Scientist: The site on our target, a HigA family addiction module antidote protein from Alphaproteobacteria, features a helix-borne phenylalanine that follows a proline and a glutamate. The target sequence is: MPRTRTHPGEVLREEFMKPLNLSANALALALRVPATRIGDIIRTEKPRAVTADTAIRLARYFGTSPEFWLNLQSAYDLSCTLADRGAAIERDVRPRKEVAA

The binder is an antibody Fv, numbered sequentially along each chain, and it starts as: VH: DVQLQESGPSLVKPSQTLSLTCSVTGDSKSLPFWSWIRKFPGNRLEYMGYVLSKRITYYNPSLKSRISITRDTSKNQYYLDLNSVTTEDTATYYCANLQQGYWGQGTLVTVSA VL: DIVLTQSPATLSVTPGNSVSLSCRASQSVFNFLHWYQQKSHESPRLLIKYASTLVSGIPSRFRGRGRGTRFRLSINSVETEDFGMYFCQQRLSDPLTFGGGTKLEIK

Co-folded model of the target and the binder:
Amino acid sequence: MPRTRTHPGEVLREEFMKPLNLSANALALALRVPATRIGDIIRTEKPRAVTADTAIRLARYFGTSPEFWLNLQSAYDLSCTLADRGAAIERDVRPRKEVAA
Amino acid sequence: DVQLQESGPSLVKPSQTLSLTCSVTGDSKSLPFWSWIRKFPGNRLEYMGYVLSKRITYYNPSLKSRISITRDTSKNQYYLDLNSVTTEDTATYYCANLQQGYWGQGTLVTVSA
Amino acid sequence: DIVLTQSPATLSVTPGNSVSLSCRASQSVFNFLHWYQQKSHESPRLLIKYASTLVSGIPSRFRGRGRGTRFRLSINSVETEDFGMYFCQQRLSDPLTFGGGTKLEIK
């Protein structure tokens, strides 16, 4: 089984904030968001999702595309959901039948 | 200040793998977001992809599974491998940190028999 | 892919005059549009980020405007060092894409 994907908060913490010596409070001020939002996104336990609003703010501040952040979030969510609920969904939802050409 | 230098062969035969190295010097506190861009004859620029300091990568779908971008953090080097090249891969190849506006000088790679 | 169309392909100007270059996007890129200059035998140099923000160290005669699908780069009182290629780039959507360029040359 492939591993769950890396949450965008881990990427933000490890690849952007740490190398720049940038605290959660300093980043929150720069993005004009509550400091708790950044803290919740970067925490290791039950990290908060990066929304479109946050993705646009991060993209503008760090020079990435907004899709960089949103794609990380989407991959994380999909991988987690497949691991947690994939078997149940497979039981619940039957593929649509093919139709004759 | 951050300085980028591409290195590798200037001539590659068709069907071989084009391998380039980007060596980064200067302020090591630069963002770890490193890209490869190429400029074809006729001045068309193509964004090829990126690697972060982690194993997170992005590859332009136009290059399919032919491209690999990797890094060696101990050497502060970033690598481009482009498989199964043809004469249409002849271009000037740049490594860049787009976020900070740093580009290497570029290296011309000619694909010819 | 978001297609960026630059016009004109070539722009001839006498130093001291002002010019304006166009970049049109196939769909809205909001203000995620950047401008580069590339002189002969040099690497691209970032001039303007986010449509209108002048990069540190770039002369104030450069000015960017636009939002959505239509963008312009203006150079007030062109200097001889300004001749070369100019590219727009969008950073809204992957893959990042560039325009075909405008060559600014001496008249």

Colleague: That phenylalanine is the target's F68, met by heavy-chain F33, Y50 and L52. The light chain lies against the target's R60, P66 and E67. Every structure and binding outcome here is a computed prediction, not a measurement.

Scientist: With the starting design as baseline, true or false: light-chain Y50I with L92P would cost some binding.

Colleague: True, binding is predicted to drop. Y50 rests on the target's R60 and hydrogen-bonds to the backbone of A59 and R60, whereas isoleucine has no hydroxyl and only grazes R60. Proline at 92 loosens the contact with P66. A few contacts form elsewhere, and either change could explain the loss.

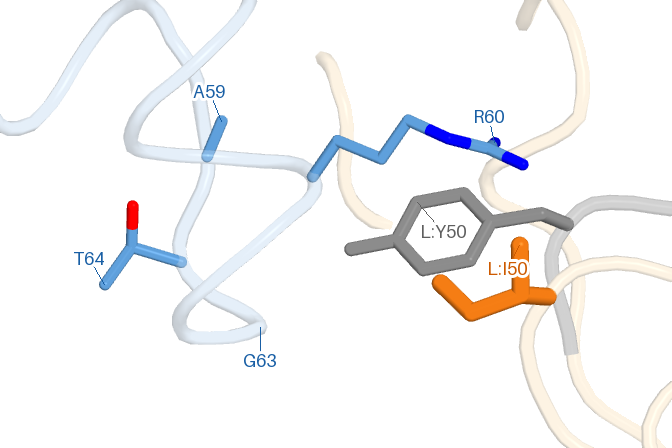
Light-chain Y50I near A59 and R60, with the old side chain gray, the new one orange and target residues blue. These views use one predicted model apiece and draw its polar contacts as dashes; the text counts only contacts that most of the models share.

Scientist: How does light-chain D94E stack up against the baseline?

Colleague: Roughly level in predicted binding. This CDR-L3 residue keeps its backbone hydrogen bond to the target's E67. The longer side chain no longer puts its negative charge close to E67, but that brings no clear benefit.

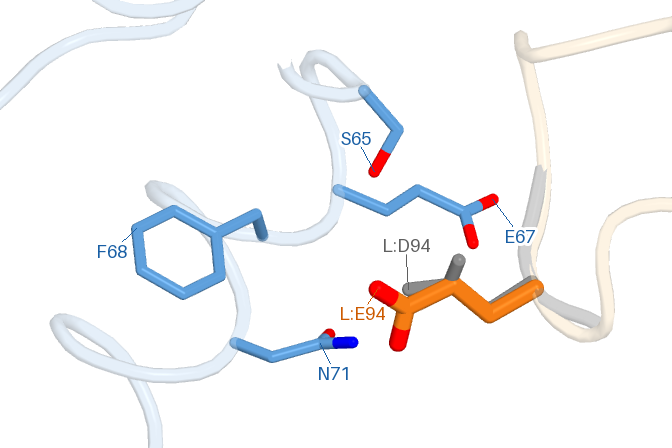
Light-chain D94E beside target S65, E67 and N71.

Scientist: In what direction, if any, would light-chain L92Y move binding?

Colleague: It is predicted to stay put. Leucine and tyrosine both lie against the target's P66, so the ring seems to replace the old contact without adding to it.

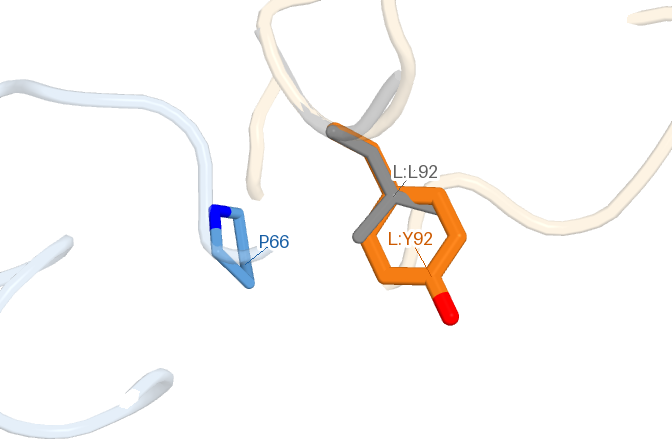
Light-chain L92Y beside target P66.

Scientist: Does heavy-chain P32F strengthen binding?

Colleague: No, modelled binding stays about the same. This CDR-H1 position leaves the target's E15 for the hydrophobic F16 and L20, but heavy-chain L31 loses those same partners. It looks like an exchange, even with heavy-chain L52 reaching F16 and R55 gaining a salt bridge to E10.

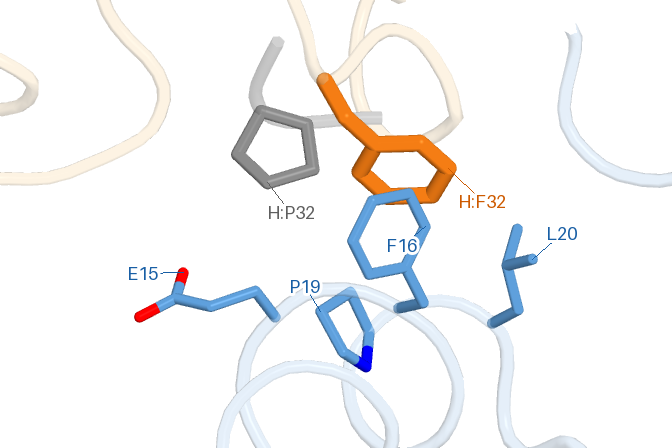
Heavy-chain P32F near target E15, F16 and L20.

Scientist: Does heavy-chain R55Y reduce binding?

Colleague: No, predicted binding holds. Tyrosine removes a positive charge from beside the target's R3 and only brushes R5. That repulsion may matter little here.

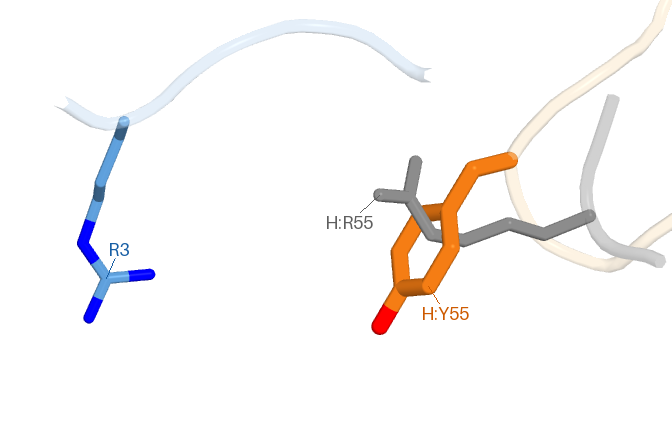
Heavy-chain R55Y near target R3.

Scientist: Classify binding with light-chain L92Y and D94E together: increased, decreased or unchanged?

Colleague: Essentially unchanged, by prediction. The contact with the target's P66 and the backbone bond to E67 persist, and light-chain F32 picks up A59. The pair does no more than either change alone, so the starting design remains the baseline.

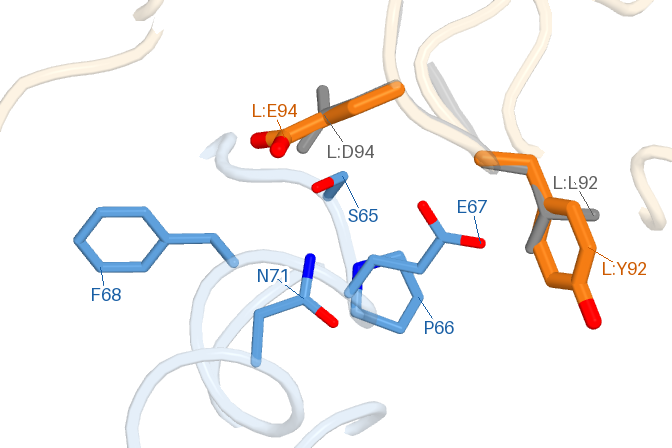
Light-chain L92Y and D94E near target P66 and E67.

Scientist: True or false: heavy-chain L52G would cost some binding.

Colleague: True, and the predicted loss is large. Leucine in CDR-H2 presses against the target's F68, while the glycine candidate cannot be placed on the target with confidence. Removing the side chain probably takes away hydrophobic support and may loosen the loop.

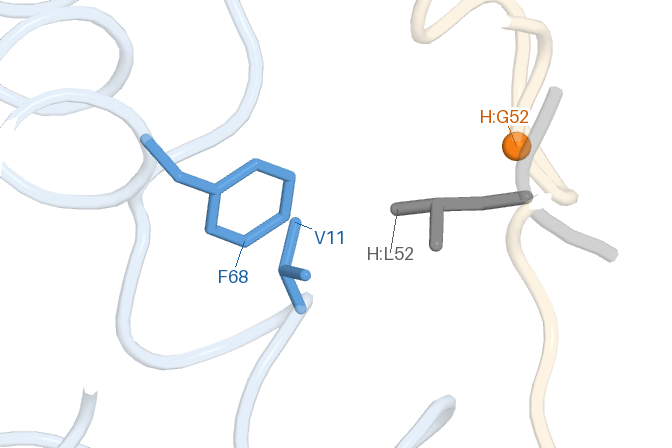
Heavy-chain L52G near target V11 and F68.

Scientist: Where does light-chain F32R stand against the baseline?

Colleague: Behind it in predicted binding. The CDR-L1 phenylalanine sits against the target's I56 and P66, but arginine only skims them and R60. Light-chain Y50 also loses its bond to the R60 backbone. A flexible, positive side chain seems ill suited to a hydrophobic patch beside an arginine.

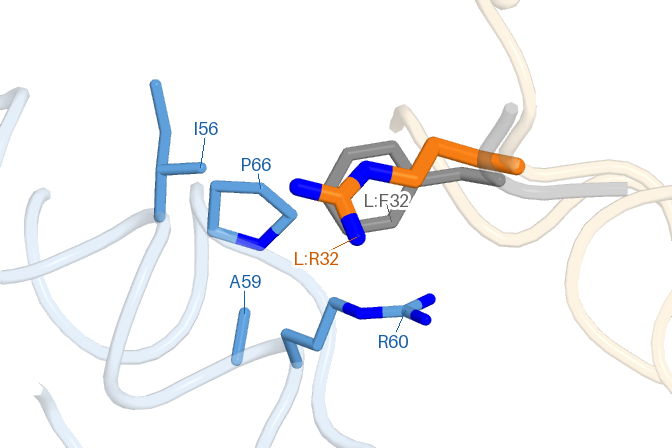
Light-chain F32R near target I56, R60 and P66.

Scientist: Which way, if any, would light-chain D94V move binding?

Colleague: Downward, the prediction says. The backbone bond to the target's E67 survives and the like-charge pairing disappears, so the contacts don't explain the loss. Perhaps this spot prefers a polar side chain.

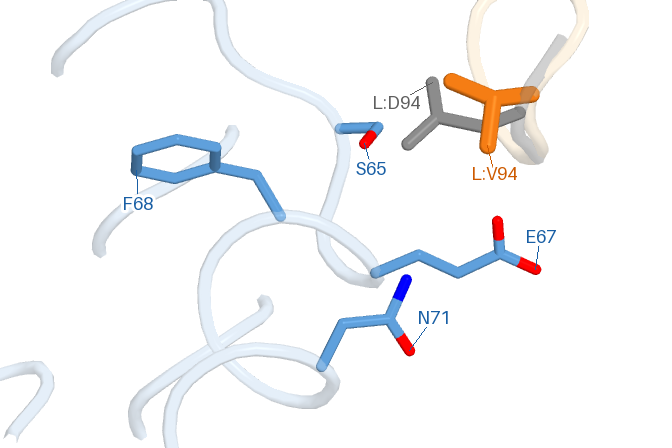
Light-chain D94V beside target S65, E67 and N71.

Scientist: Does light-chain F32W strengthen binding?

Colleague: Yes, predicted binding improves. Tryptophan keeps the target's P66 and trades I56 for A59 and R60. Its broader ring plausibly covers this surface better, even though light-chain Y50 loses both hydrogen bonds to the target backbone. This candidate becomes the baseline.

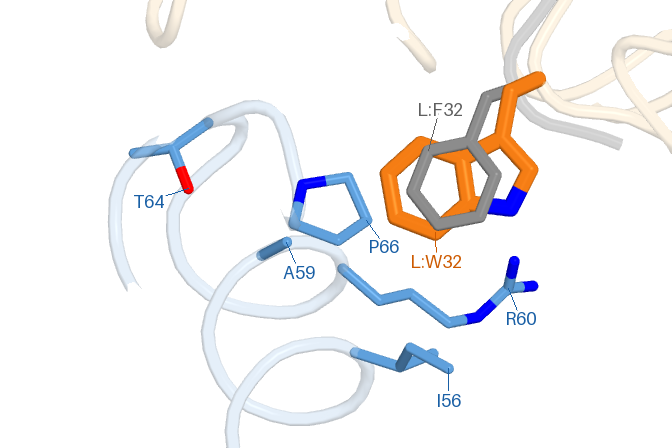
Light-chain F32W near target A59, R60 and P66.

Scientist: Does light-chain N31D reduce binding?

Colleague: No, it increases predicted binding. Asparagine hardly reaches the target's R60, whereas aspartate forms a salt bridge with it, and light-chain Y50 regains its bond to the R60 backbone. Opposite charges likely account for the gain. The baseline now carries both D31 and W32.

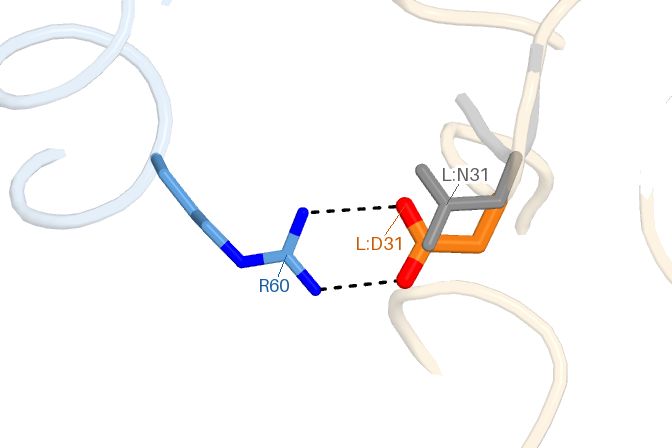
Light-chain N31D beside target R60.

Scientist: How would you classify the effect of heavy-chain K29L with L52W?

Colleague: Predicted binding is decreased. Position 29 loses its faint touch on the target's P19 and L20. Leucine 52 contacts E15 and F68 in this baseline, while tryptophan reaches V11 and hydrogen-bonds to E15 but leaves F68. Heavy-chain Q99 and light-chain Y50 each lose a contact too. Leaving F68 may matter, though the two changes aren't separated.

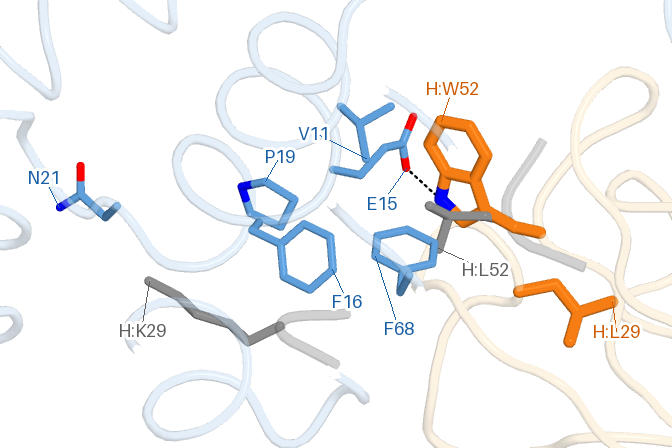
Heavy-chain L52W and K29L near target V11, E15, P19 and F68.

Scientist: True or false: heavy-chain S53D with light-chain D94L would cost some binding.

Colleague: True, the model predicts a loss. Serine 53 only grazes the target's E15, and aspartate sets a like charge beside it. Leucine 94 leans on E67 and keeps the backbone bond, but lacks the hydrogen bond to S65 that aspartate makes in this baseline. Either change could hurt.

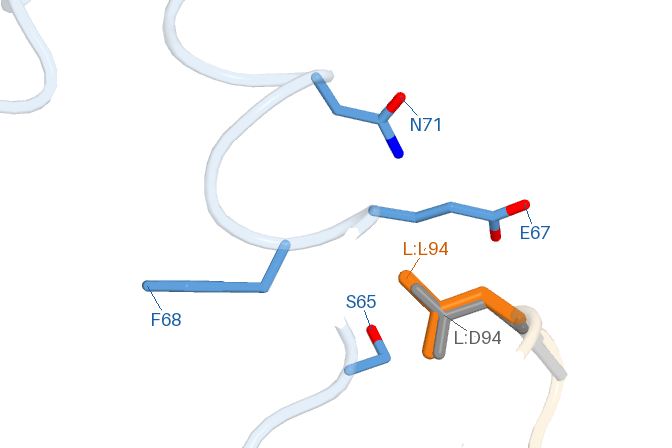
Light-chain D94L beside target S65 and E67.

Scientist: How does heavy-chain L52Y compare with the baseline?

Colleague: Its predicted binding falls behind. Like tryptophan, tyrosine reaches the target's V11 and hydrogen-bonds to E15 while giving up F68. Here the change stands alone, suggesting that the new contacts don't make up for leucine's fit.

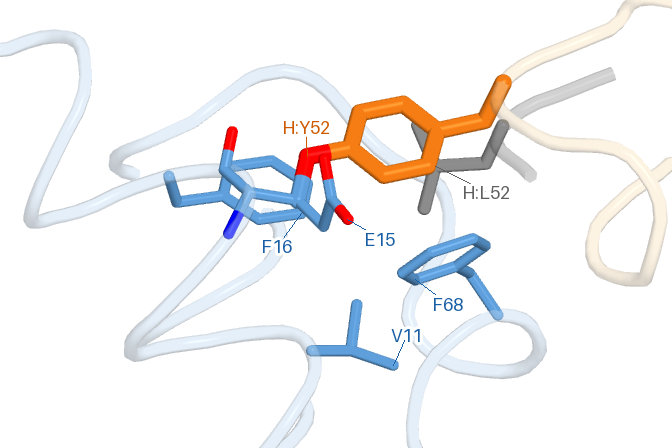
Heavy-chain L52Y near target V11, E15 and F68.

Scientist: Would heavy-chain K29R move binding in either direction?

Colleague: Neither, according to the prediction. Lysine just brushes the target's P19 and L20, and arginine finds no lasting partner. This position appears peripheral.

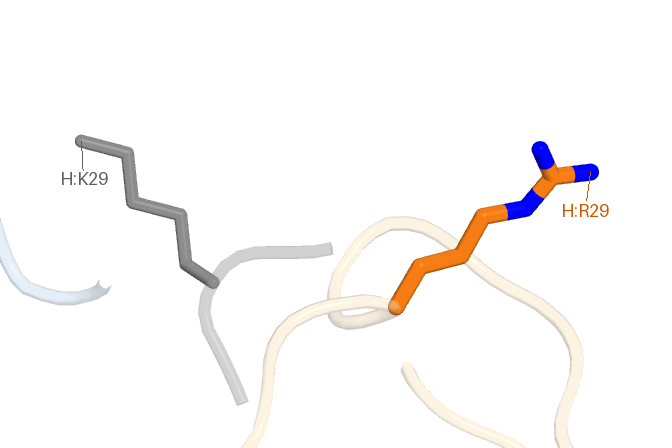
Heavy-chain K29R, with the old binder laid onto the new pose and no target residue close enough to draw.

Scientist: Does heavy-chain L52F with light-chain L92V strengthen binding?

Colleague: No, binding is expected to weaken. Phenylalanine keeps the target's E15 and F68 and adds V11 and F16, while the shorter valine nearly lets go of P66. Valine may be responsible, or a ring may fit poorly at 52 even when it reaches F68.

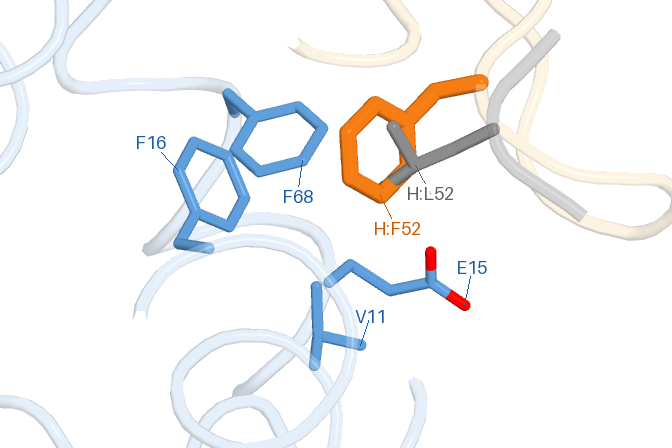
Heavy-chain L52F near target V11, E15, F16 and F68.

Scientist: Does light-chain W32P reduce binding?

Colleague: Yes, predicted binding falls sharply. Tryptophan covers the target's A59, R60 and P66, and proline holds none of them steadily. It removes the broad ring and may also distort CDR-L1.

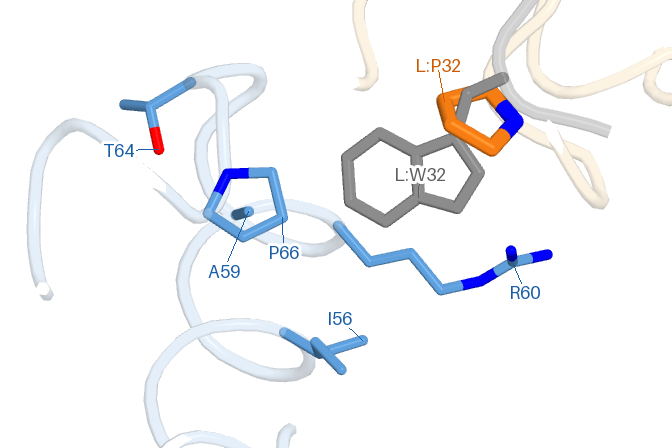
Light-chain W32P near target A59, R60 and P66.

Scientist: Is binding increased, decreased or unchanged by heavy-chain F33L with light-chain D94E?

Colleague: Increased, by prediction, and both changes are kept. Leucine 33 retains the target's T64 and F68 but releases F16. Glutamate 94 keeps the bonds to S65 and the E67 backbone, adds one to N71, and nestles against S65 and E67 despite the nearby like charge. Heavy-chain R55 gains a backbone bond to R5, and Q99 switches its hydrogen bond from the backbone of G63 to that of F62. D94E was neutral on the starting design and F33L never appears alone, so neither can claim the credit.

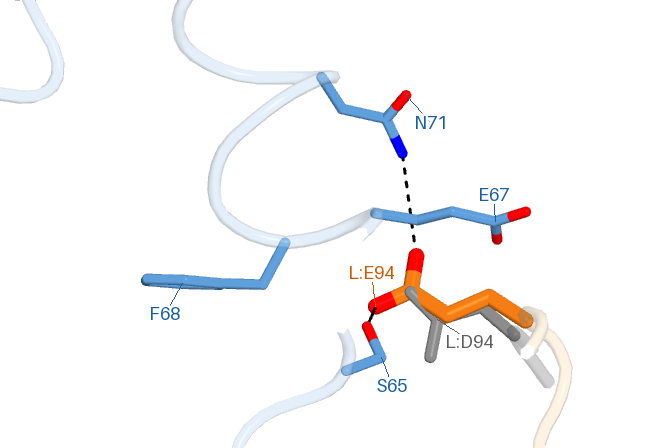
Light-chain D94E beside target S65, E67 and N71.

Scientist: Which design is best overall?

Colleague: That candidate, combining heavy-chain F33L with light-chain N31D, F32W and D94E. Its modelled interface is confident, and its predicted binding is far better than the start's. Its sequence is: VH: DVQLQESGPSLVKPSQTLSLTCSVTGDSKSLPLWSWIRKFPGNRLEYMGYVLSKRITYYNPSLKSRISITRDTSKNQYYLDLNSVTTEDTATYYCANLQQGYWGQGTLVTVSA VL: DIVLTQSPATLSVTPGNSVSLSCRASQSVFDWLHWYQQKSHESPRLLIKYASTLVSGIPSRFRGRGRGTRFRLSINSVETEDFGMYFCQQRLSEPLTFGGGTKLEIK

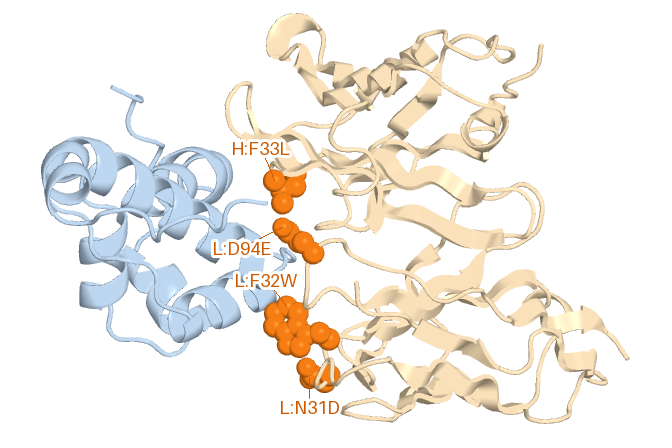
The final complex, with the target pale blue, the binder pale orange and side chains that differ from the start as orange spheres.

Scientist: So what does this target want from a binder?

Colleague: The predictions favor a broad aromatic at light-chain 32 over the target's A59, R60 and P66, with aspartate at light-chain 31 pairing with R60. They favor leucine at heavy-chain 52 against F68, where heavy-chain L33 and Y50 also sit, while heavy-chain L31 covers F16 and L20. Light-chain 94 does best with an acidic residue able to hydrogen-bond, and light-chain 92 accepts leucine or tyrosine against P66.

They disfavor arginine or proline at light-chain 32, glycine or tyrosine at heavy-chain 52, and valine at light-chain 94. Other rings at heavy-chain 52, aspartate at heavy-chain 53, isoleucine at light-chain 50, proline or valine at light-chain 92 and leucine at light-chain 94 are also suspect, though that evidence comes only from paired changes.